# Antibody Fv variants against a bacterial plasmid stabilization system protein

Target, a bacterial plasmid stabilization system protein: MRILWHDAAVFELEEAALYYGGIDDELGQRFTTAAEIVIAEINARPELKRKFDGEARKARLKRFPYAIVYWIDGSDLRIIAVMHLHREPGYWHKRVE

Starting Fv, numbered sequentially along each of its heavy and light chains: VH: QVQLQQSGPRLVRPSQTLSLTCAISGDSVNSRNVFWSWIRQSPSRGLEWLGRTLADRPRRNKYAVSVESRITVNPDTSRNQFTLQLNSVTPEDTALYYCARSVLTELGHGPFDYWGQGTLVTVSS VL: QSALTQPASVSGSPGQSITISCTGTSSLIEIGFGVHWYQQHPDKAPKVLLYEDDKRPSGVSSRFSGSKSGNTASLTISGLQAEDQADYHCQSTTLFLRGVFGGGTKLTVL

The two are predicted to dock like this:
């Protein structure tokens, strides 16, 4: 499938990586690796995760309180959030429209 | 129309700091979702991305691993420009240096769509 | 060694088609933010030729096309012309916004 990134999701990914990297360089690298693994998994099997909010699906990073929020738009896999799990549910809803 | 105008010295001695400036017209260094990068080119290594600044709030810098211990890229909103400082240079840092803009789009990370004119910097005794 | 691998050189005759490959990791090619291609004539800055894998900017000939399969992006030039003689660079961005260029390909038109 073609992966399309919402710009807010790109900045959320970078913000999280900077946060962990500011604590410890190795921790920042572990976060980035965890994100890459999850993104590769959803690209290989985009329908494996069930819909949890409208058409959106989520895949959680191991050992980090983050999930990749995405939806499938025809042949496009749209990454709409790199969501901290303690944020208000659905704050990303405007990104789907 | 966006234009990037480079300035700085063309000859730098080994162990000194290489400093270059990129002046921006037709855009703001502080524009949302716009990255300002330094890229260099040499016959042996081709094009090499060195680092970037995103001057949107808060400011964020990212550097290539190969130079990250020696490089600084800073925006200057008052002069609408951004700078490169590369410390402790060696002859291996001899290259044609470019500044460039890229924009994050809905479809992903956009290309480097505007480039400065290039500055050939020689590191030599 | 660049994380994006291109052939060092390719050549072709006028009117022929040629393809330049750009191979990298899944995160740079398959799942990343799209592959961009630049044409660079001598003593000039690179110029966007294709962006986001296969899109052409206004003013770029339809003789230039892009595709990707797995971890390889490809630039195809059909109807080769003398002015196509230039250096060609692929570029991607890591998931954490670090730019990566291929090693570059010198195209000679014979």
């Amino acid at each position: 499938m073609r992966i399309l990134w919402h710009d807010a999701a790109v900045f959320e990914l970078e913000e999280a990586a900077l946060y962990y990297g500011g604590i410890d360089d190795e921790l920042g690298q572990r976060f980035t690796t965890a994100a890459e693994i999850v993104i590769a998994e959803i690209n290989a099997r985009p329908e494996l995760k069930r819909k949890f909010d409208g058409e959106a699906r989520k895949a959680r990073l191991k050992r980090f309180p983050y999930a990749i929020v995405y939806w499938i738009d025809g042949s496009d896999l749209r990454i709409i959030a790199v969501m901290h799990l303690h944020r208000e549910p659905g704050y990303w809803h405007k990104r789907v429209e | 129309q966006v234009q990037l105008q480079q300035s700085g010295p063309r000859l730098v001695r080994p162990s000194q700091t290489l400093s270059l400036t990129c002046a921006i017209s037709g855009d703001s260094v502080n524009s949302r979702n716009v990255f300002w990068s330094w890229i260099r080119q040499s016959p042996s290594r081709g094009l090499e991305w060195l680092g970037r600044t995103l001057a949107d709030r808060p400011r964020r810098n990212k550097y290539a691993v190969s130079v990250e211990s020696r490089i600084t890229v800073n925006p200057d909103t008052s002069r609408n420009q951004f700078t490169l400082q590369l410390n402790s240079v060696t002859p291996e840092d001899t290259a044609l240096y470019y500044c460039a803009r890229s924009v994050l789009t809905e479809l992903g990370h956009g290309p480097f769509d505007y480039w400065g004119q290039g500055t050939l910097v020689t590191v030599s005794s | 060694q660049s994380a994006l691998t291109q052939p060092a050189s390719v050549s072709g005759s006028p009117g022929q088609s040629i393809t330049i490959s750009c191979t990298g990791t899944s995160s740079l090619i398959e799942i990343g933010f799209g592959v961009h291609w630049y044409q660079q004539h001598p003593d000039k800055a690179p110029k966007v030729l294709l962006y986001e894998d296969d899109k052409r900017p206004s003013g770029v000939s339809s003789r230039f096309s892009g595709s990707k399969s797995g971890n390889t992006a490809s630039l195809t030039i059909s109807g080769l012309q003398a002015e196509d003689q230039a250096d060609y660079h692929c570029q991607s961005t890591t998931l954490f916004l670090r730019g990566v260029f291929g090693g570059g390909t010198k195209l000679t038109v014979l």

All structures and outcomes described here were predicted by computation, and none was checked by experiment.

## Round 1. Heavy E106→L

Heavy E106→L was predicted to come out behind the starting design. The CDR-H3 glutamate had only grazed target L4, W5, H6 and R78, and leucine made similarly faint contact with W5, H6 and D7. These marginal contacts did not explain the decline. Glutamate was retained.

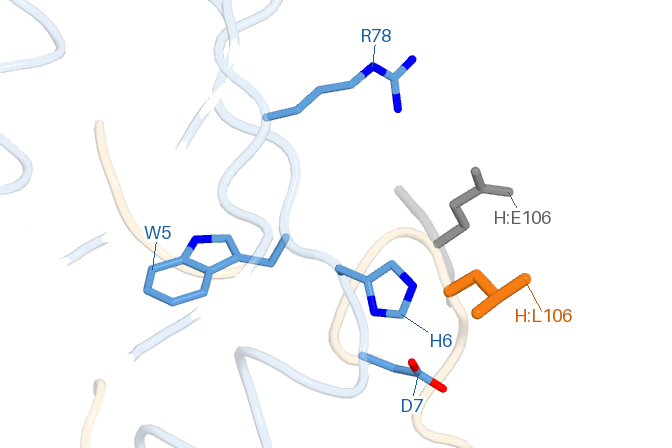
Heavy E106→L, with the old side chain in gray, the new one in orange and target W5, H6, D7 and R78 in blue. These views use one predicted model apiece and draw its polar contacts as dashes; a bond that most other predictions lack is treated as absent in the text.

## Round 2. Heavy F35→V

With heavy F35→V, the modelled association with the target deteriorated sharply. The CDR-H1 phenylalanine had rested against F11 on a target helix, whereas the variant could not be placed reliably. Valine was probably a poor substitute for a ring-to-ring contact, and it was discarded.

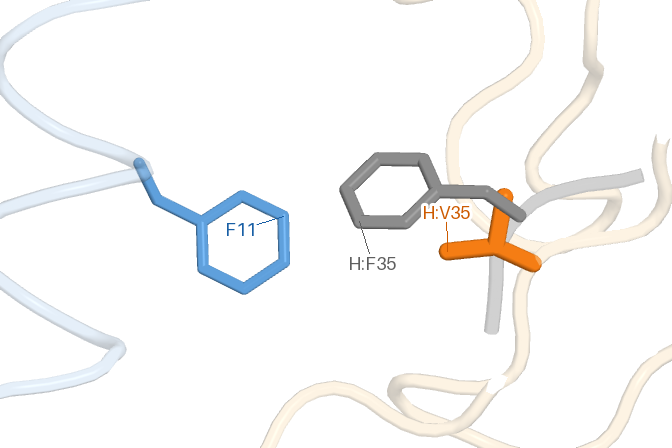
Heavy F35→V beside target F11.

## Round 3. Heavy N33→V

Grafting heavy N33→V onto the best design so far left its predicted grip about the same. Valine in this CDR-H1 position still lay against target F11, but replaced a hydrogen bond to target D7 with packing. Elsewhere, salt bridges formed from heavy R32 to target D7 and from heavy E106 to target R78, while light I31 lost contact with target N43. Gains and losses may have cancelled, and the mutation was not kept.

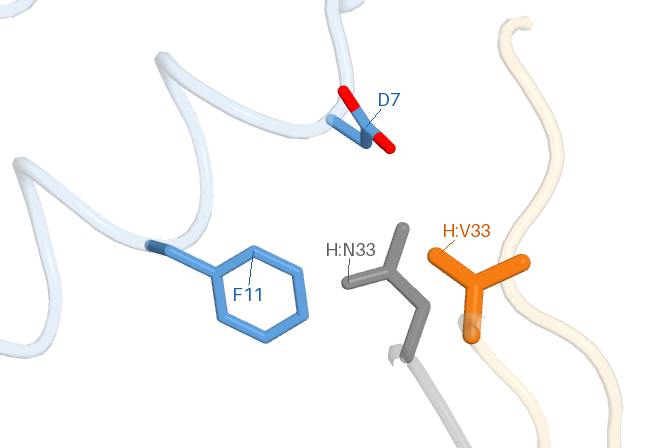
Heavy N33→V with target D7 and F11.

## Round 4. Light E30→F

For light E30→F, binding was expected to decrease relative to the best design so far. The CDR-L1 glutamate had just brushed target N43, and phenylalanine packed against it. However, light I31 lost its own contact with N43, and light F96 lost target L13. The bulky ring may have disturbed more packing than it added, so glutamate stayed.

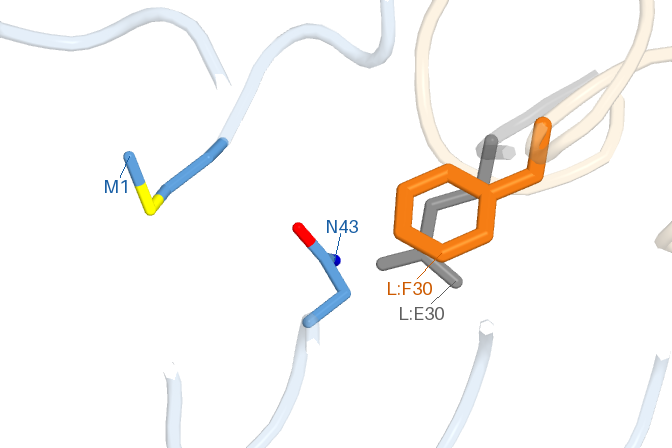
Light E30→F with target M1 and N43.

## Round 5. Heavy F35→L

Heavy F35→L was predicted to leave the Fv binding far less tightly and was rejected. Phenylalanine had contacted target F11, but no dependable bound structure emerged with leucine. Since leucine is larger than valine and also nonpolar, hydrophobicity alone seemed insufficient here.

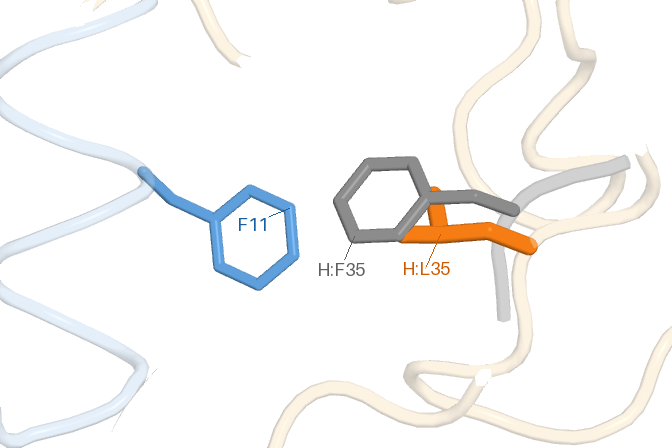
Heavy F35→L next to target F11.

## Round 6. Light F33→L

Light F33→L was predicted to come out roughly level with the best design so far. The CDR-L1 ring had covered target W5 and V10, whereas leucine kept only W5. Nonpolar contact with the tryptophan thus appeared to be enough. The mutation was not carried forward.

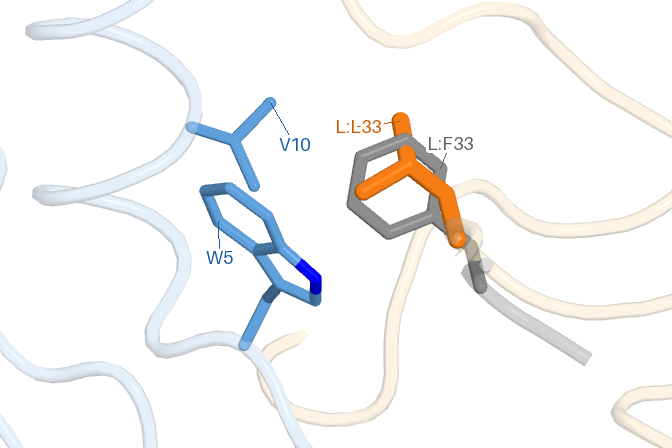
Light F33→L with target W5 and V10.

## Round 7. Light F33→Q

With light F33→Q, the computed association deteriorated. The variant had no well-defined placement to compare with phenylalanine's packing against target W5 and V10. A polar amide presumably suited this hydrophobic patch poorly, and phenylalanine remained.

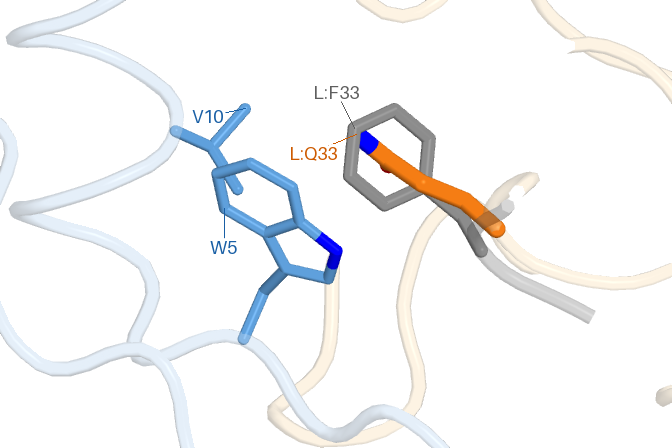
Light F33→Q near target W5 and V10.

## Round 8. Light F96→L

Introducing light F96→L left the predicted hold on the target essentially unchanged. The CDR-L3 phenylalanine had spanned target L13, A17 and T32, all in helices. Leucine retained only T32, while light I31 picked up target E36. The ring's wider reach appeared dispensable, but the design was left as it was.

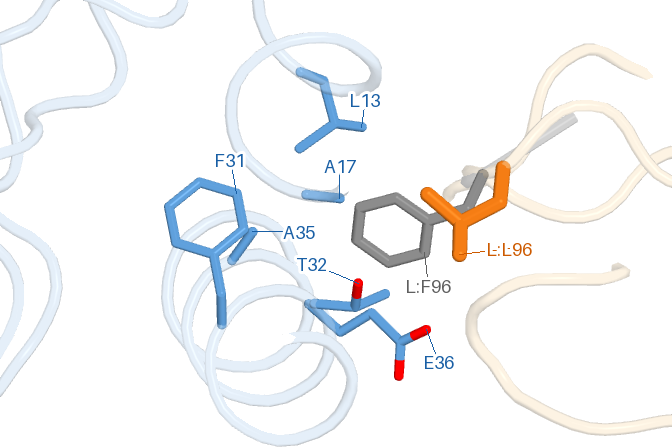
Light F96→L among target L13, A17, F31, T32, A35 and E36.

## Round 9. Light F33→P

For light F33→P, binding was expected to fall far below that of the best design so far. No trustworthy complex was obtained once the ring against target W5 and V10 was replaced. Proline has little reach and constrains the backbone, so it may have both removed packing and distorted CDR-L1. It was discarded.

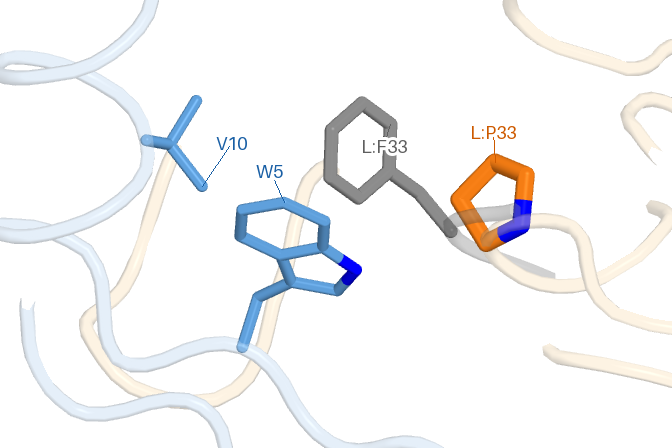
Light F33→P laid onto the earlier design's pose, with target W5 and V10.

## Round 10. Light L95→R

Light L95→R was predicted to leave the Fv binding much less tightly. The CDR-L3 leucine had nestled against target W5 and E36, and the variant's position on the target was uncertain. Although arginine could in principle pair with E36, its length and charge probably fitted badly beside W5. Leucine was retained.

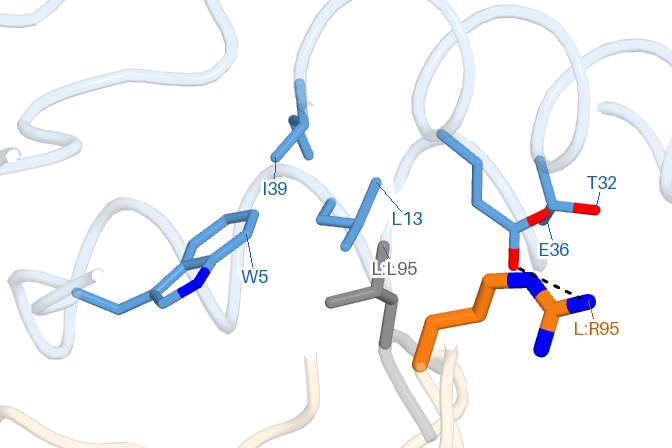
Light L95→R with target W5, L13, T32, E36 and I39.

## Round 11. Heavy R60→F

Heavy R60→F was predicted to come out ahead of the best design so far. The CDR-H2 arginine had formed a salt bridge with target E15, whereas phenylalanine lay along the target helix against F11, E14, E15 and L18. Light I31 also gained target E36 and lost N43. Covering hydrophobic residues and the aliphatic stems of the glutamates was probably worth more than the ion pair. The mutation was carried forward.

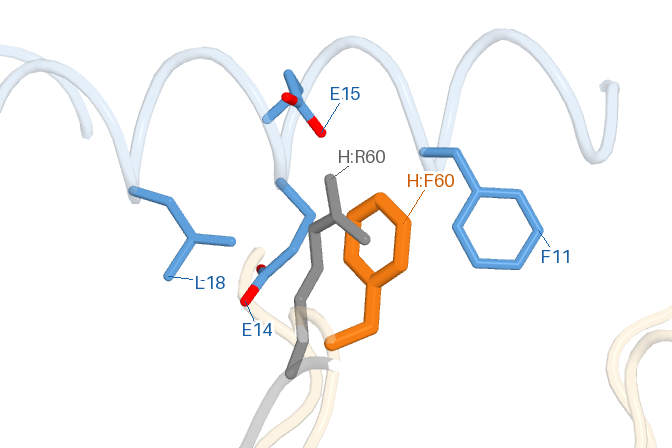
Heavy R60→F with target F11, E14, E15 and L18.

## Round 12. Heavy E106→Y

With heavy E106→Y, the modelled association seemed to hold. Glutamate had only skimmed target W5 in this background, and tyrosine made a main-chain hydrogen bond with that residue's backbone. Light S27 meanwhile lost target E36, perhaps offsetting any gain. The mutation was not adopted.

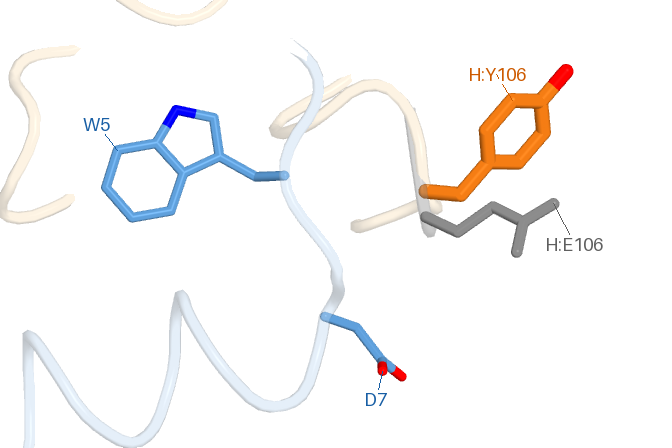
Heavy E106→Y with target W5 and D7.

## Round 13. Heavy F35→M

Grafting heavy F35→M onto the best design so far greatly loosened its predicted grip. Phenylalanine had touched target F11 only lightly in this background, and methionine made no persistent target contact. So small a change hardly explained the loss, suggesting that the ring might also support the surrounding loops. Phenylalanine stayed.

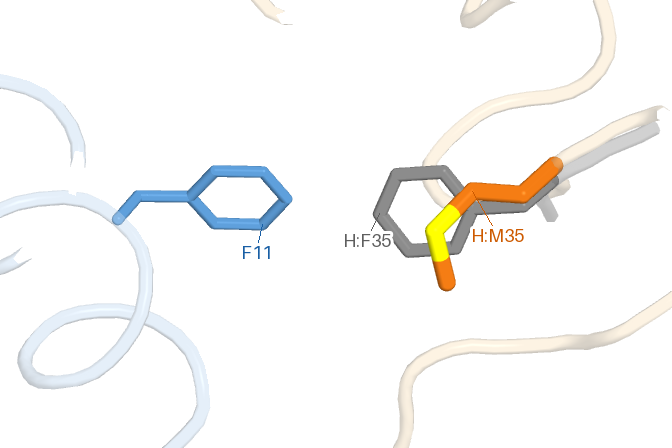
Heavy F35→M near target F11.

## Round 14. Light F96→T

For light F96→T, binding was expected to stay about level with the best design so far. Like leucine, threonine kept target T32 and gave up L13 and A17. Tolerance of a small polar residue again suggested that the ring contributed little. The mutation was set aside.

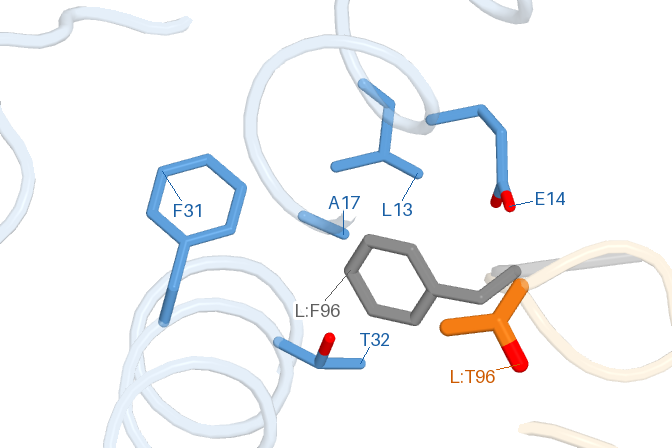
Light F96→T with target L13, E14, A17, F31 and T32.

## Round 15. Heavy L107→W

Heavy L107→W was predicted to leave the Fv binding far more tightly. The CDR-H3 leucine had reached only target L4, whereas tryptophan spread over the strand residues L4, W5 and R78 and the loop residue H6. Neighbouring heavy E106 now packed against and hydrogen-bonded to target H6, and its backbone hydrogen-bonded to that of target D7. The broad indole probably covered this surface better and helped seat the loop. This variant became the best design so far.

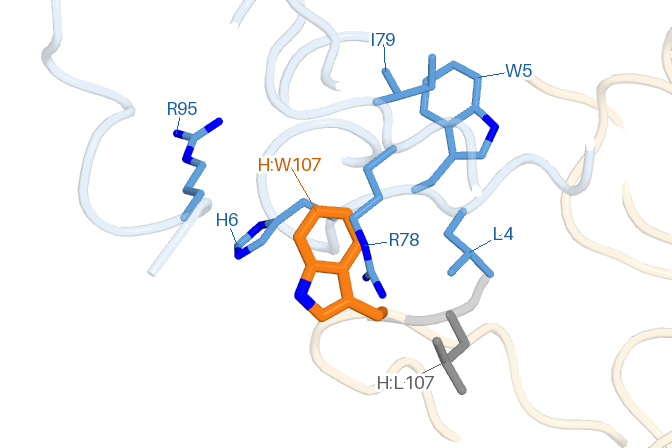
Heavy L107→W with target L4, W5, H6, R78, I79 and R95.

## Round 16. Heavy R59→F

Heavy R59→F was predicted to come out about even with the best design so far. At this CDR-H2 position, a salt bridge to target E15 gave way to packing against E15 and L18, but heavy F60 lost L18. The added ring seemed to redistribute contact more than extend it, and arginine was kept.

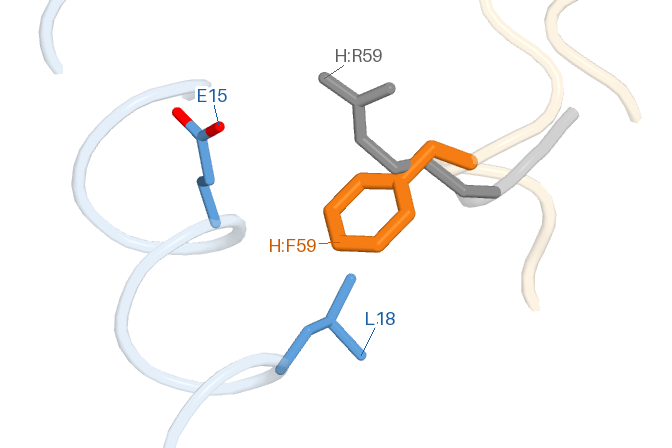
Heavy R59→F with target E15 and L18.

## Round 17. Light D54→S

With light D54→S, the computed association appeared to hold steady. The CDR-L2 aspartate had made only glancing contact with target R2, and serine had no consistent target partner. The position seemed peripheral and was left unchanged.

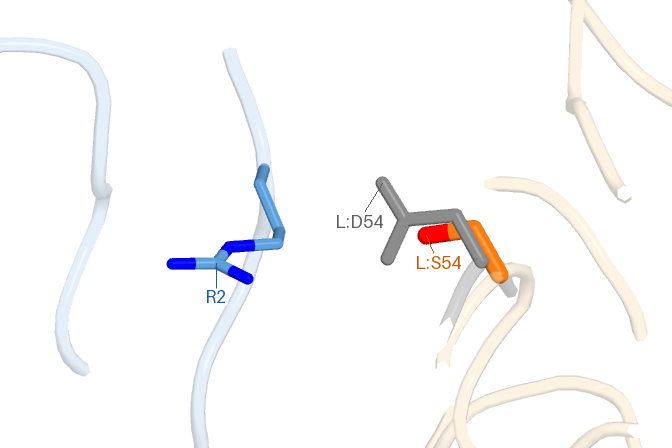
Light D54→S near target R2.

## Round 18. Heavy F35→Y

Adding heavy F35→Y to the best design so far left its predicted grip much the same. Phenylalanine had packed against target F11, which tyrosine merely grazed, while heavy R52 gained a salt bridge with target E14. The contrast with valine, leucine and methionine pointed to a need for an aromatic ring. Phenylalanine was retained.

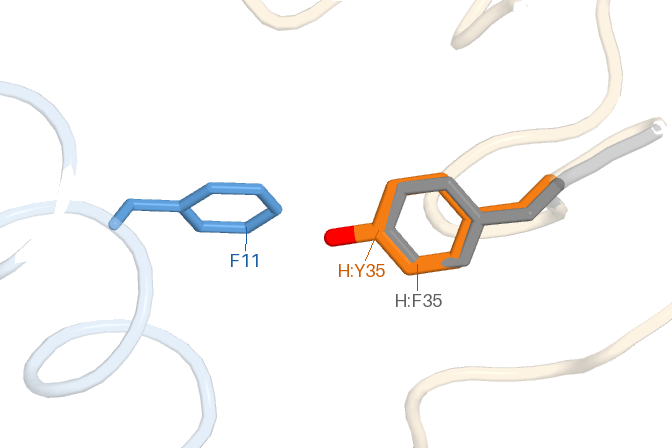
Heavy F35→Y beside target F11.

## Final design and target preferences

The best design overall carried heavy R60→F + heavy L107→W. It was predicted to bind far better than the starting Fv, and its interface was modelled with confidence.

Final sequence: VH: QVQLQQSGPRLVRPSQTLSLTCAISGDSVNSRNVFWSWIRQSPSRGLEWLGRTLADRPRFNKYAVSVESRITVNPDTSRNQFTLQLNSVTPEDTALYYCARSVLTEWGHGPFDYWGQGTLVTVSS VL: QSALTQPASVSGSPGQSITISCTGTSSLIEIGFGVHWYQQHPDKAPKVLLYEDDKRPSGVSSRFSGSKSGNTASLTISGLQAEDQADYHCQSTTLFLRGVFGGGTKLTVL

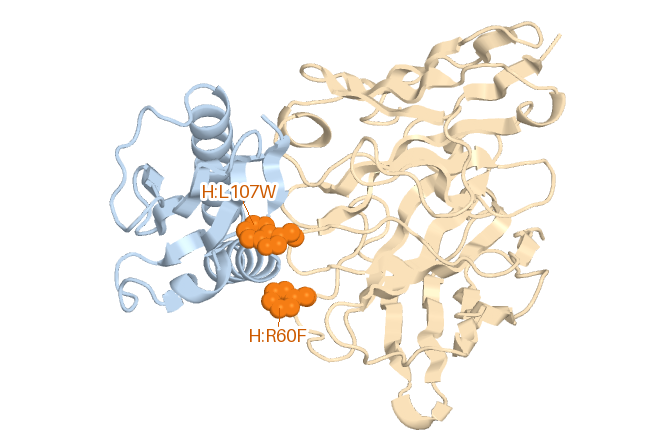
The whole final complex, with the target in pale blue, the Fv in pale orange and the side chains from heavy R60→F + heavy L107→W as orange spheres.

The predictions favored broad aromatic side chains on two target surfaces: tryptophan at heavy 107 over L4, W5, H6 and R78, and phenylalanine at heavy 60 along F11, E14, E15 and L18. Target F11 was also surrounded by heavy N33, F35, L54, R57 and L104, with heavy 35 calling for phenylalanine or tyrosine. Polar contacts accompanied this packing, including hydrogen bonds from heavy E106 to target H6 and D7, and salt bridges from heavy R59 and K62 to target E15 and E14, respectively.

On the light chain, the models favored hydrophobic residues against target W5, namely phenylalanine or leucine at light 33 and leucine at light 95. Light 54 and 96 and heavy 33 and 59 tolerated the replacements tried, without benefit. The predictions argued against non-aromatic residues at heavy 35, glutamine or proline at light 33, arginine at light 95, phenylalanine at light 30 and leucine at heavy 106.